The target was a YdhG-like domain-containing protein from Actinomycetes.

Target sequence: MVRDGYPAGSVDEYLDAVPPEQGAALRLVRDRLLEVVPDAEQVISYQVPTLRYRGTGLVALSVATTHCSLHLMSPPLATALAGVLGEGKLSGATLQFDAGAPLSVETVRLIAERRMAEVDARLG

Starting minibinder: HLSFKEKARIFYNEYGRDYLPEEYFELQLENVNDSDEGMEEDDKIDLALMLGEGIQEPPDEFMRQ

Modelled complex:
């Protein structure tokens, strides 16, 4: 991803605009997230695909120069999952993955469910 | 000449305090690589998303490498 991002008005538009291999991988991960959180609102926030749960940002997806990214939007969760995940590379609050190795349903489910639990606890 | 972390604190104090708990900001800031080449692509997005539920895109100097 260039530093200015990919201007897009919807998640599907973003996924169509990025390099094709990365877009396909991100679309697969987005679809896997929707299996876990079927009612998630899909928006563009800060020029990247963002899923909202109960009106709150849950996770986001982006293309980077050398990888794809799943943003956990929770530094405490990223810290808790260090050394726990079997795929991808955690850096800060981002789980990075190669377009050739899209994150599995198991990893996506763990992250999405943990984030939903954090949002539920915060909102009550 | 301000470091990235100094710029991030100024931005947080001006824009982020109403939207992001201080402990989340400090934890994210501890995890950010602050190199001579600037902030990594993902770190910029993470900070913008976590600060920015309800605010505009961060200023250009915050998003520059």
């Amino acid at each position: 991803m260039v530093r200015d991002g990919y201007p897009a008005g919807s998640v599907d538009e973003y996924l169509d605009a990025v390099p094709p291999e990365q877009g396909a991988a991100l679309r697969l991960v987005r679809d896997r997230l929707l299996e876990v959180v079927p009612d998630a609102e899909q928006v563009i926030s800060y020029q990247v695909p963002t899923l909202r749960y109960r009106g709150t940002g849950l996770v986001a997806l982006s293309v980077a120069t050398t990888h794809c990214s799943l943003h956990l939007m929770s530094p405490p969760l990223a810290t808790a999952l260090a050394g726990v995940l079997g795929e991808g590379k955690l850096s800060g609050a981002t789980l990075q993955f190669d377009a050739g190795a899209p994150l599995s349903v198991e990893t996506v489910r763990l992250i999405a469910e943990r984030r939903m639990a954090e949002v539920d606890a915060r909102l009550g | 000449h301000l470091s990235f972390k100094e710029k991030a604190r100024i931005f947080y104090n001006e824009y982020g305090r109403d939207y992001l708990p201080e402990e989340y900001f400090e934890l994210q800031l501890e995890n950010v690589n602050d190199s001579d080449e600037g902030m990594e692509e993902d770190d910029k997005i993470d900070l913008a998303l976590m600060l920015g539920e309800g605010i505009q895109e961060p200023p250009d100097e915050f998003m520059r490498q």

All structures and binding outcomes here were predicted by computer, not measured.

The first variant was Q28F, in the binder's helix 2. The starting design had no reliable placement on the target, so Q28 had no contacts to assign. The variant was predicted to bind more tightly and became the baseline. F28 rested against target P75 and G92, suggesting that an aromatic ring suited this proline and glycine surface better than a polar amide.

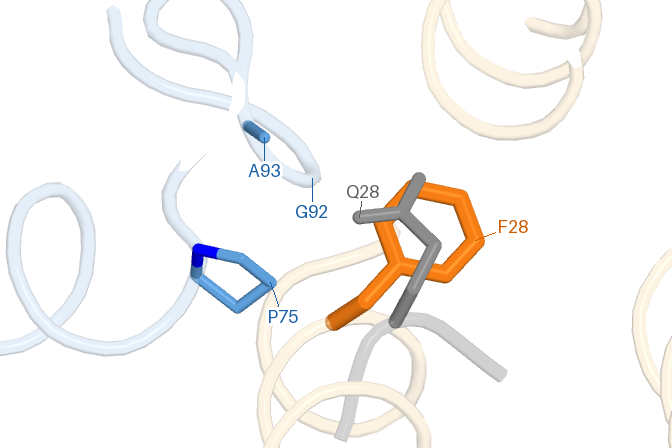
Q28F near target P75, G92 and A93, with the old side chain gray, the new one orange and target residues blue. The close-ups each come from a single predicted structure, whose polar contacts are dashed; the discussion ignores those that don't recur across predictions.

E40A+L49P+M50L changed helix 3. Binder E40 had no consistent partner, L49 lay against target S45, Y46, V48, H71 and M73, and binder M50 against target M73 and P75. This variant underperformed badly in silico and could no longer be placed with confidence. A helix-breaking proline at the interface was the likeliest cause, though it was not tested alone.

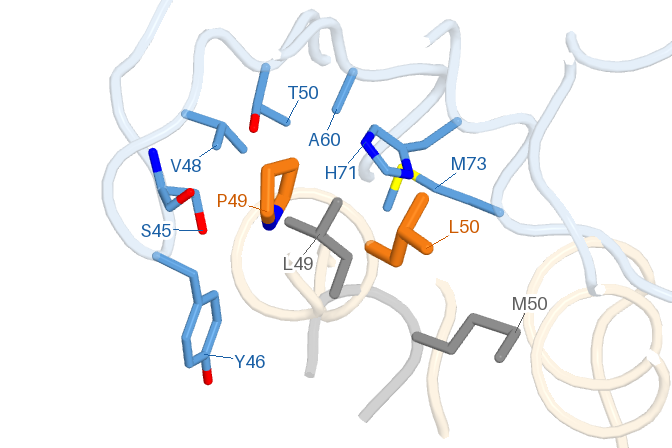
L49P+M50L, overlaid on the baseline pose, with target S45, Y46, V48, T50, A60, H71 and M73.

G38I replaced a helix 3 glycine that made no lasting contact with the target. The prediction hardly moved, and the baseline stayed. Isoleucine found no partner either, so the added bulk presumably had nothing to contribute.

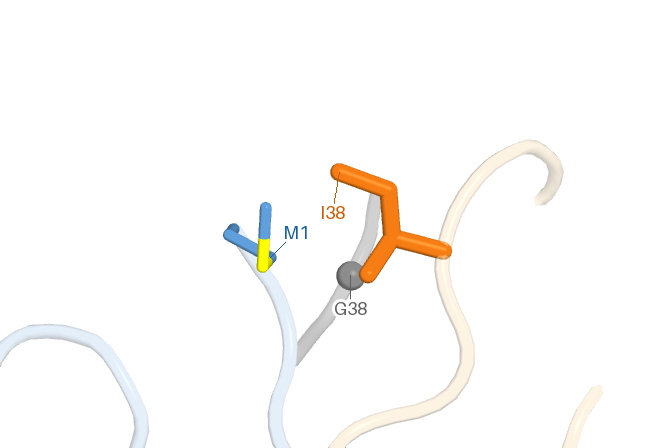
G38I with target M1.

Next came D46E+I55V+E57I. Binder D46, in helix 3, hydrogen-bonded to target H71 and T94 and to the backbone of A93 and T94. Binder I55, in a loop, and E57, in helix 4, were unengaged. The combination was computed to be neutral and was not kept. The longer E46 still bonded to target H71 and T94 but switched its backbone partner to M73. Binder I57 reached target R122, while binder E41 lost its hydrogen bonds to target T65. Gains and losses may have cancelled.

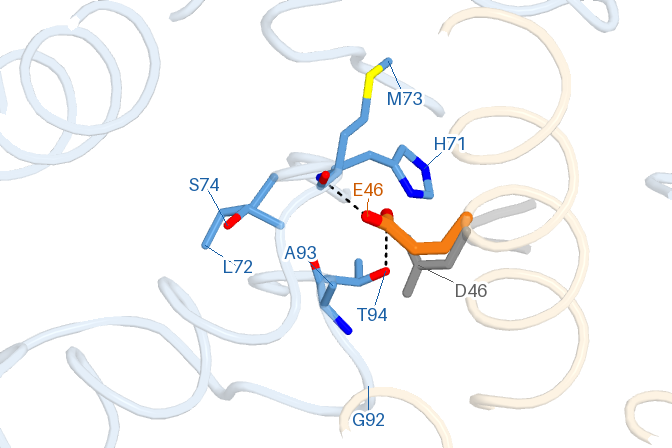
D46E among target H71, L72, M73, S74, G92, A93 and T94.

E41Y altered a helix 3 glutamate that touched target A64 and hydrogen-bonded to T65. It came out level with the baseline in the prediction and was set aside. The tyrosine leaned on target D4 and A64 instead, which suggested that the bonds to T65 were replaceable.

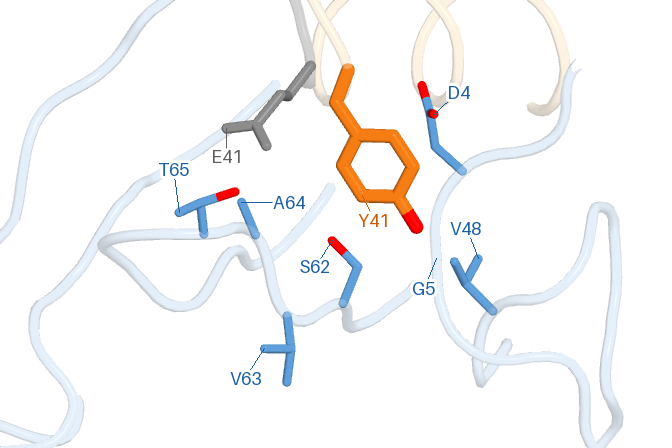
E41Y with target D4, G5, V48, S62, V63, A64 and T65.

P59F replaced a helix 4 proline that sat against target R122. It was predicted to bind much more tightly and joined Q28F in the baseline. F59 itself only grazed target Y46, but binder Q56 and D60 now packed against that tyrosine, with D60 also hydrogen-bonding to it. Some packing by binder E41 and E53 was lost. Removing the proline may have let helix 4 settle differently, making the benefit largely indirect.

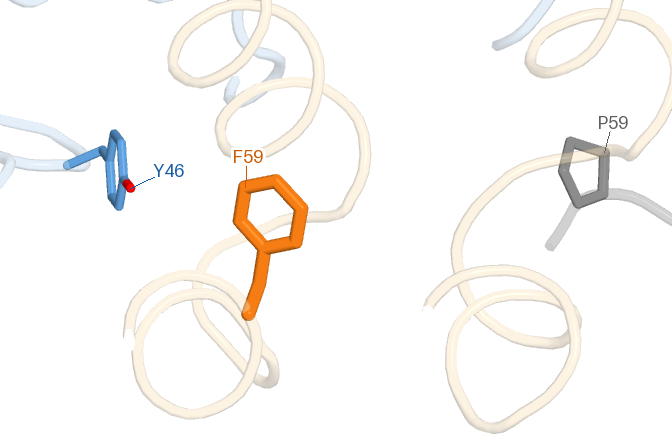
P59F near target Y46, with the earlier binder overlaid on the new pose.

F28M+K44N+D46Y changed the ring lying on target P75 and G92, a helix 3 lysine that brushed target Y46, and the aspartate bonded to target H71, A93 and T94. It came out far behind in the prediction. M28 kept only target P75, N44 remained marginal, and the binder's new tyrosine touched target A93 without any of the aspartate's hydrogen bonds. Binder N31 also lost its bonds to target T79 and G92. Those polar losses probably mattered, but no single mutation could be blamed.

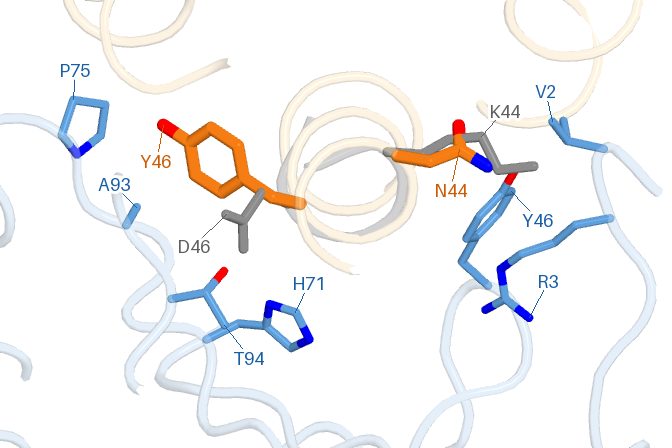
K44N+D46Y with target V2, R3, Y46, H71, P75, A93 and T94.

In N33S+D42A+L49I, the binder's loop residue N33 had a backbone hydrogen bond with target S91. Binder D42, in helix 3, bonded to target H67, S69 and Q96, and binder L49 nestled against target S45, V48, H71 and M73. The set was expected to hurt. S33 preserved the backbone bond, but A42 made no hydrogen bonds, and I49 kept only target H71 and M73. Either the missing carboxylate or the differently branched side chain could have been responsible.

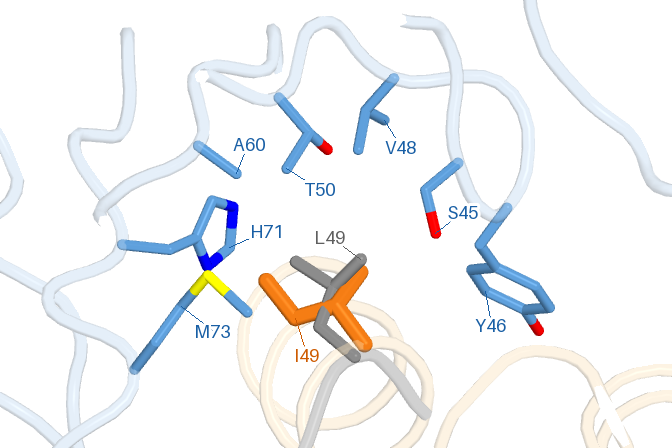
L49I with target S45, Y46, V48, T50, A60, H71 and M73.

G38I was then tried on the updated baseline, where the glycine skimmed target H67. Predicted binding was essentially unchanged, so glycine stayed. This time isoleucine did pack against target T66 and H67, but a hydrophobic group on such polar residues apparently earned little.

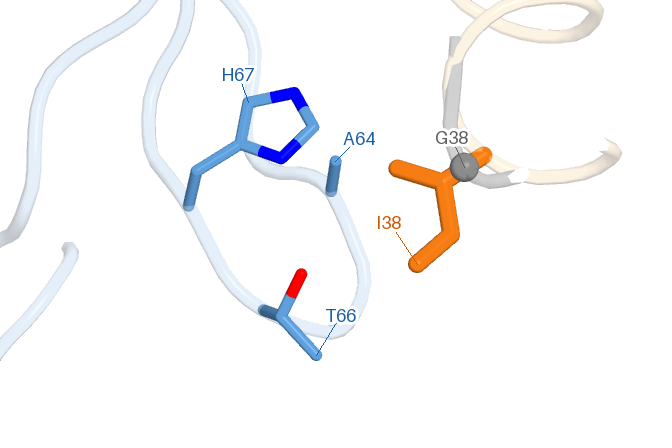
G38I beside target A64, T66 and H67.

E53Q neutralized a binder loop glutamate that formed a salt bridge with target R52. It was computed to be unfavorable. Q53 held no stable contact, and because glutamine is nearly the same size as glutamate, the charge was probably what counted.

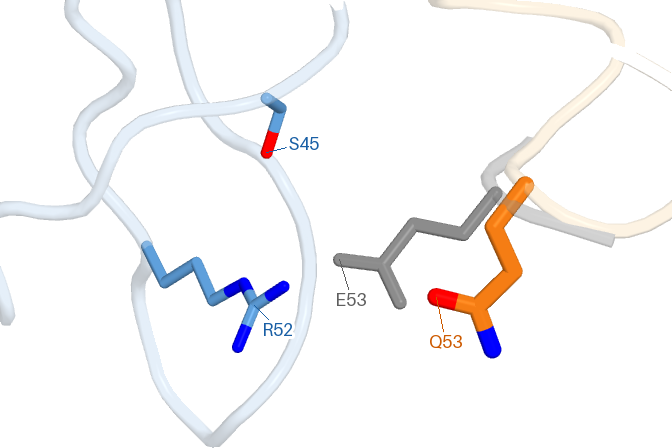
E53Q near target S45 and R52.

Y24D+M39E+K44I involved a helix 2 tyrosine lying on target P75 and P76, a helix 3 methionine against target Q96, and the lysine at the edge of target Y46. The variant was predicted to bind far more weakly, and no dependable complex emerged. Putting charges at packing positions plausibly cost both surface coverage and favorable hydration, although the mutations' separate effects were unknown.

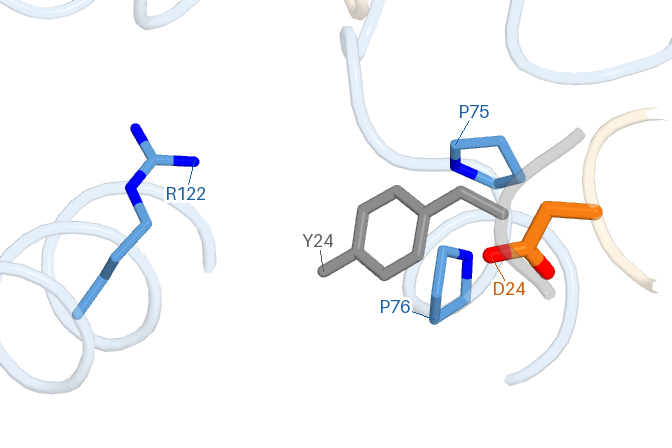
Y24D with target P75, P76 and R122.

L49Y put an aromatic residue where leucine met target S45, V48, H71 and M73. It underperformed by a wide margin in silico. The tyrosine looked well connected, hydrogen-bonding to target T50 and the S45 backbone and reaching Y46 and A60. However, it left target H71, while binder I45 lost target V48 and binder M50 lost target M73. The larger ring may have pushed its neighbors off the surface.

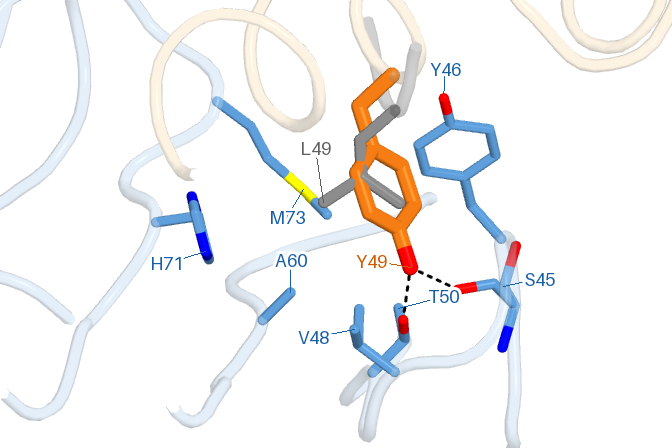
L49Y with target S45, Y46, V48, T50, A60, H71 and M73.

D42S+D43S+L49M revisited that leucine and the aspartate bonded to target H67, S69 and Q96, along with binder D43, which lightly touched target S91 and G92. It came out behind in the prediction. S42 still bonded to target H67 and S69 but lost Q96 and H71. Binder S43 stayed peripheral, and M49 gave up target V48 and H71 while gaining T50. A poorer fit at binder position 42, 49 or both seemed likely.

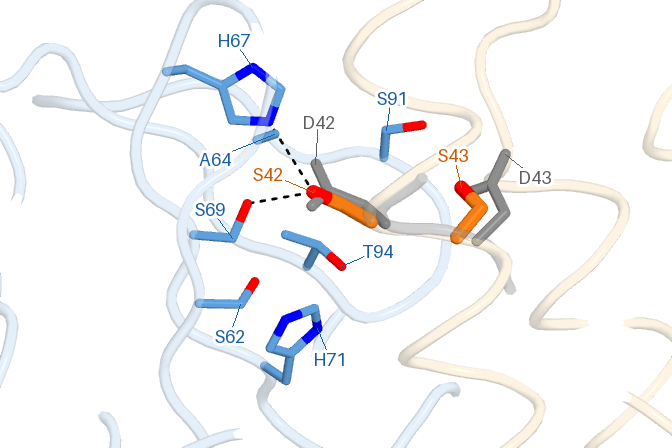
D42S+D43S with target S62, A64, H67, S69, H71, S91 and T94.

R17K+S35E+D43Y combined mutations at uninvolved positions in helix 1 and a loop with another at the helix 3 aspartate bordering target S91 and G92. It outperformed the baseline in silico, and all three were carried forward. K17 and E35 remained unengaged, whereas Y43 covered target S91 and G92 and hydrogen-bonded to S91. Binder F28 and M39 gained target A93 and T94 respectively, though binder D42 lost its bond to target Q96. The contacts pointed to the tyrosine, but no variant isolated it.

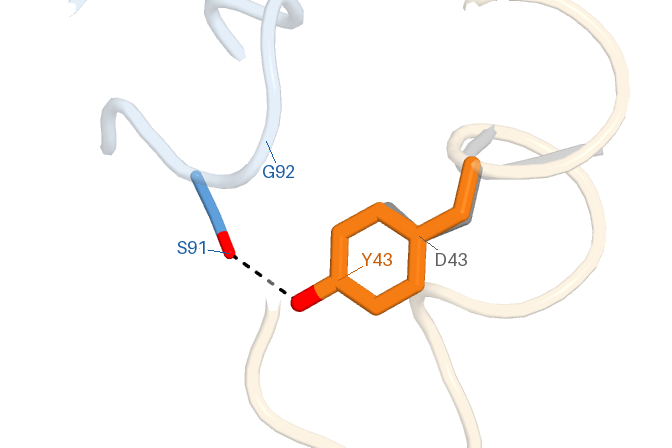
D43Y beside target S91 and G92.

D60I replaced the helix 4 aspartate that lay against target R3 and hydrogen-bonded to target Y46. Weaker binding was predicted. Isoleucine still touched that tyrosine but lost the hydrogen bond and the R3 contact, and binder Q56 no longer bonded to target S45. The site appeared to prefer a polar partner.

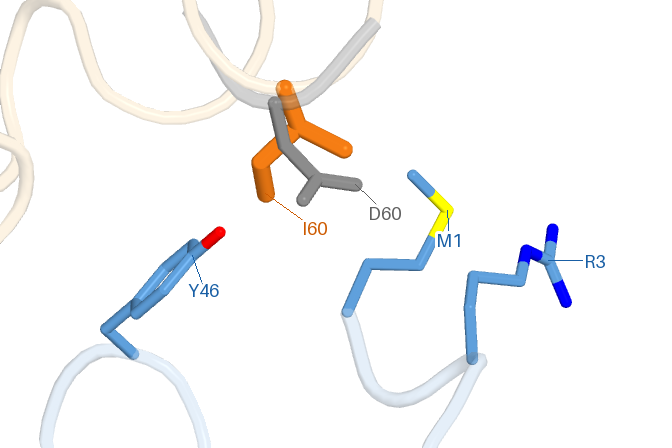
D60I with target M1, R3 and Y46.

D60M put a more flexible side chain in place of the same aspartate, next to target R3 and Y46. This too was expected to hurt. Methionine likewise kept only the packing on target Y46, with no losses elsewhere. Both results fit a need for a hydrogen-bond acceptor, perhaps helped by negative charge near the arginine.

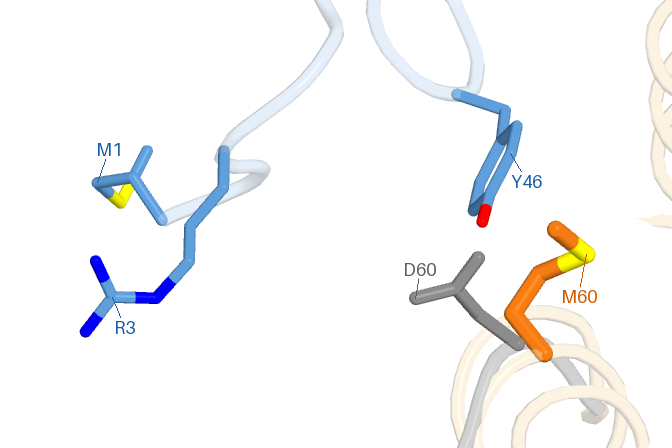
D60M with target M1, R3 and Y46.

F28L+D42L+I45S changed the ring on target P75, G92 and A93, the aspartate bonded to target H67 and S69, and a helix 3 isoleucine against target Y46, V48 and H71. It was computed to be strongly unfavorable, leaving the binder without a credible position. Shrinking hydrophobic side chains while putting leucine into a polar site probably removed too much support at once.

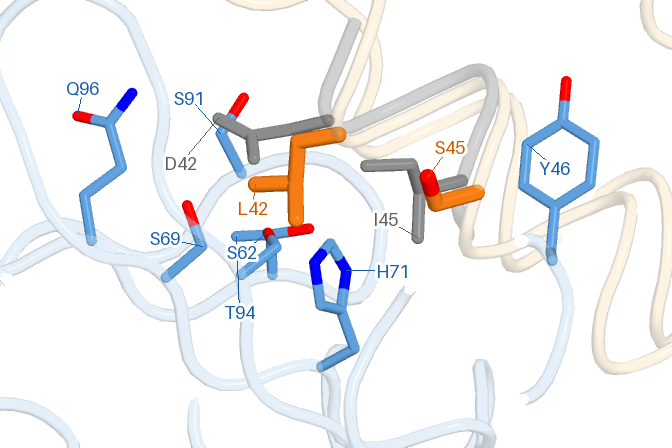
D42L+I45S, overlaid on the baseline pose, with target Y46, S62, S69, H71, S91, T94 and Q96.

The best design overall carried R17K+Q28F+S35E+D43Y+P59F. It was predicted to bind much more tightly than the start, with a confidently modelled interface.

Final sequence: HLSFKEKARIFYNEYGKDYLPEEYFELFLENVNDEDEGMEEDYKIDLALMLGEGIQEPFDEFMRQ

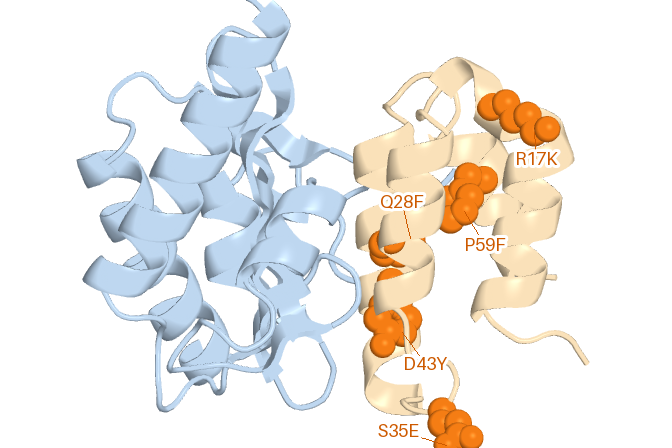
The final complex, with the target pale blue, the binder pale orange and side chains that differ from the start as orange spheres.

For this target, the predictions favored a helix 3 that mixed hydrophobic and polar contacts. Binder I45, L49 and M50 covered the patch around target V48, H71 and M73, with leucine the best residue tried at 49. Binder D42 supplied a carboxylate to target H67 and S69, and binder D46 to target H71 and T94, where glutamate also seemed tolerated. Binder aromatics Y24, F28 and Y43 suited the surface formed by target P75, P76, S91 and G92, supported by hydrogen bonds from binder N31. Acidic binder residues D36, E53 and D60 met target K89, R52 and Y46 respectively, and phenylalanine was strongly preferred over proline at binder position 59.

The predictions argued against tyrosine at binder position 49, a neutral amide at 53 and hydrophobic residues at 60. On the less direct evidence of combined mutations, they also disfavored proline in helix 3, charged or polar replacements at 24, 39 and 45, and removing the acids at 42 and 46. New contacts did not reliably improve predicted binding, especially when they came at the expense of existing packing.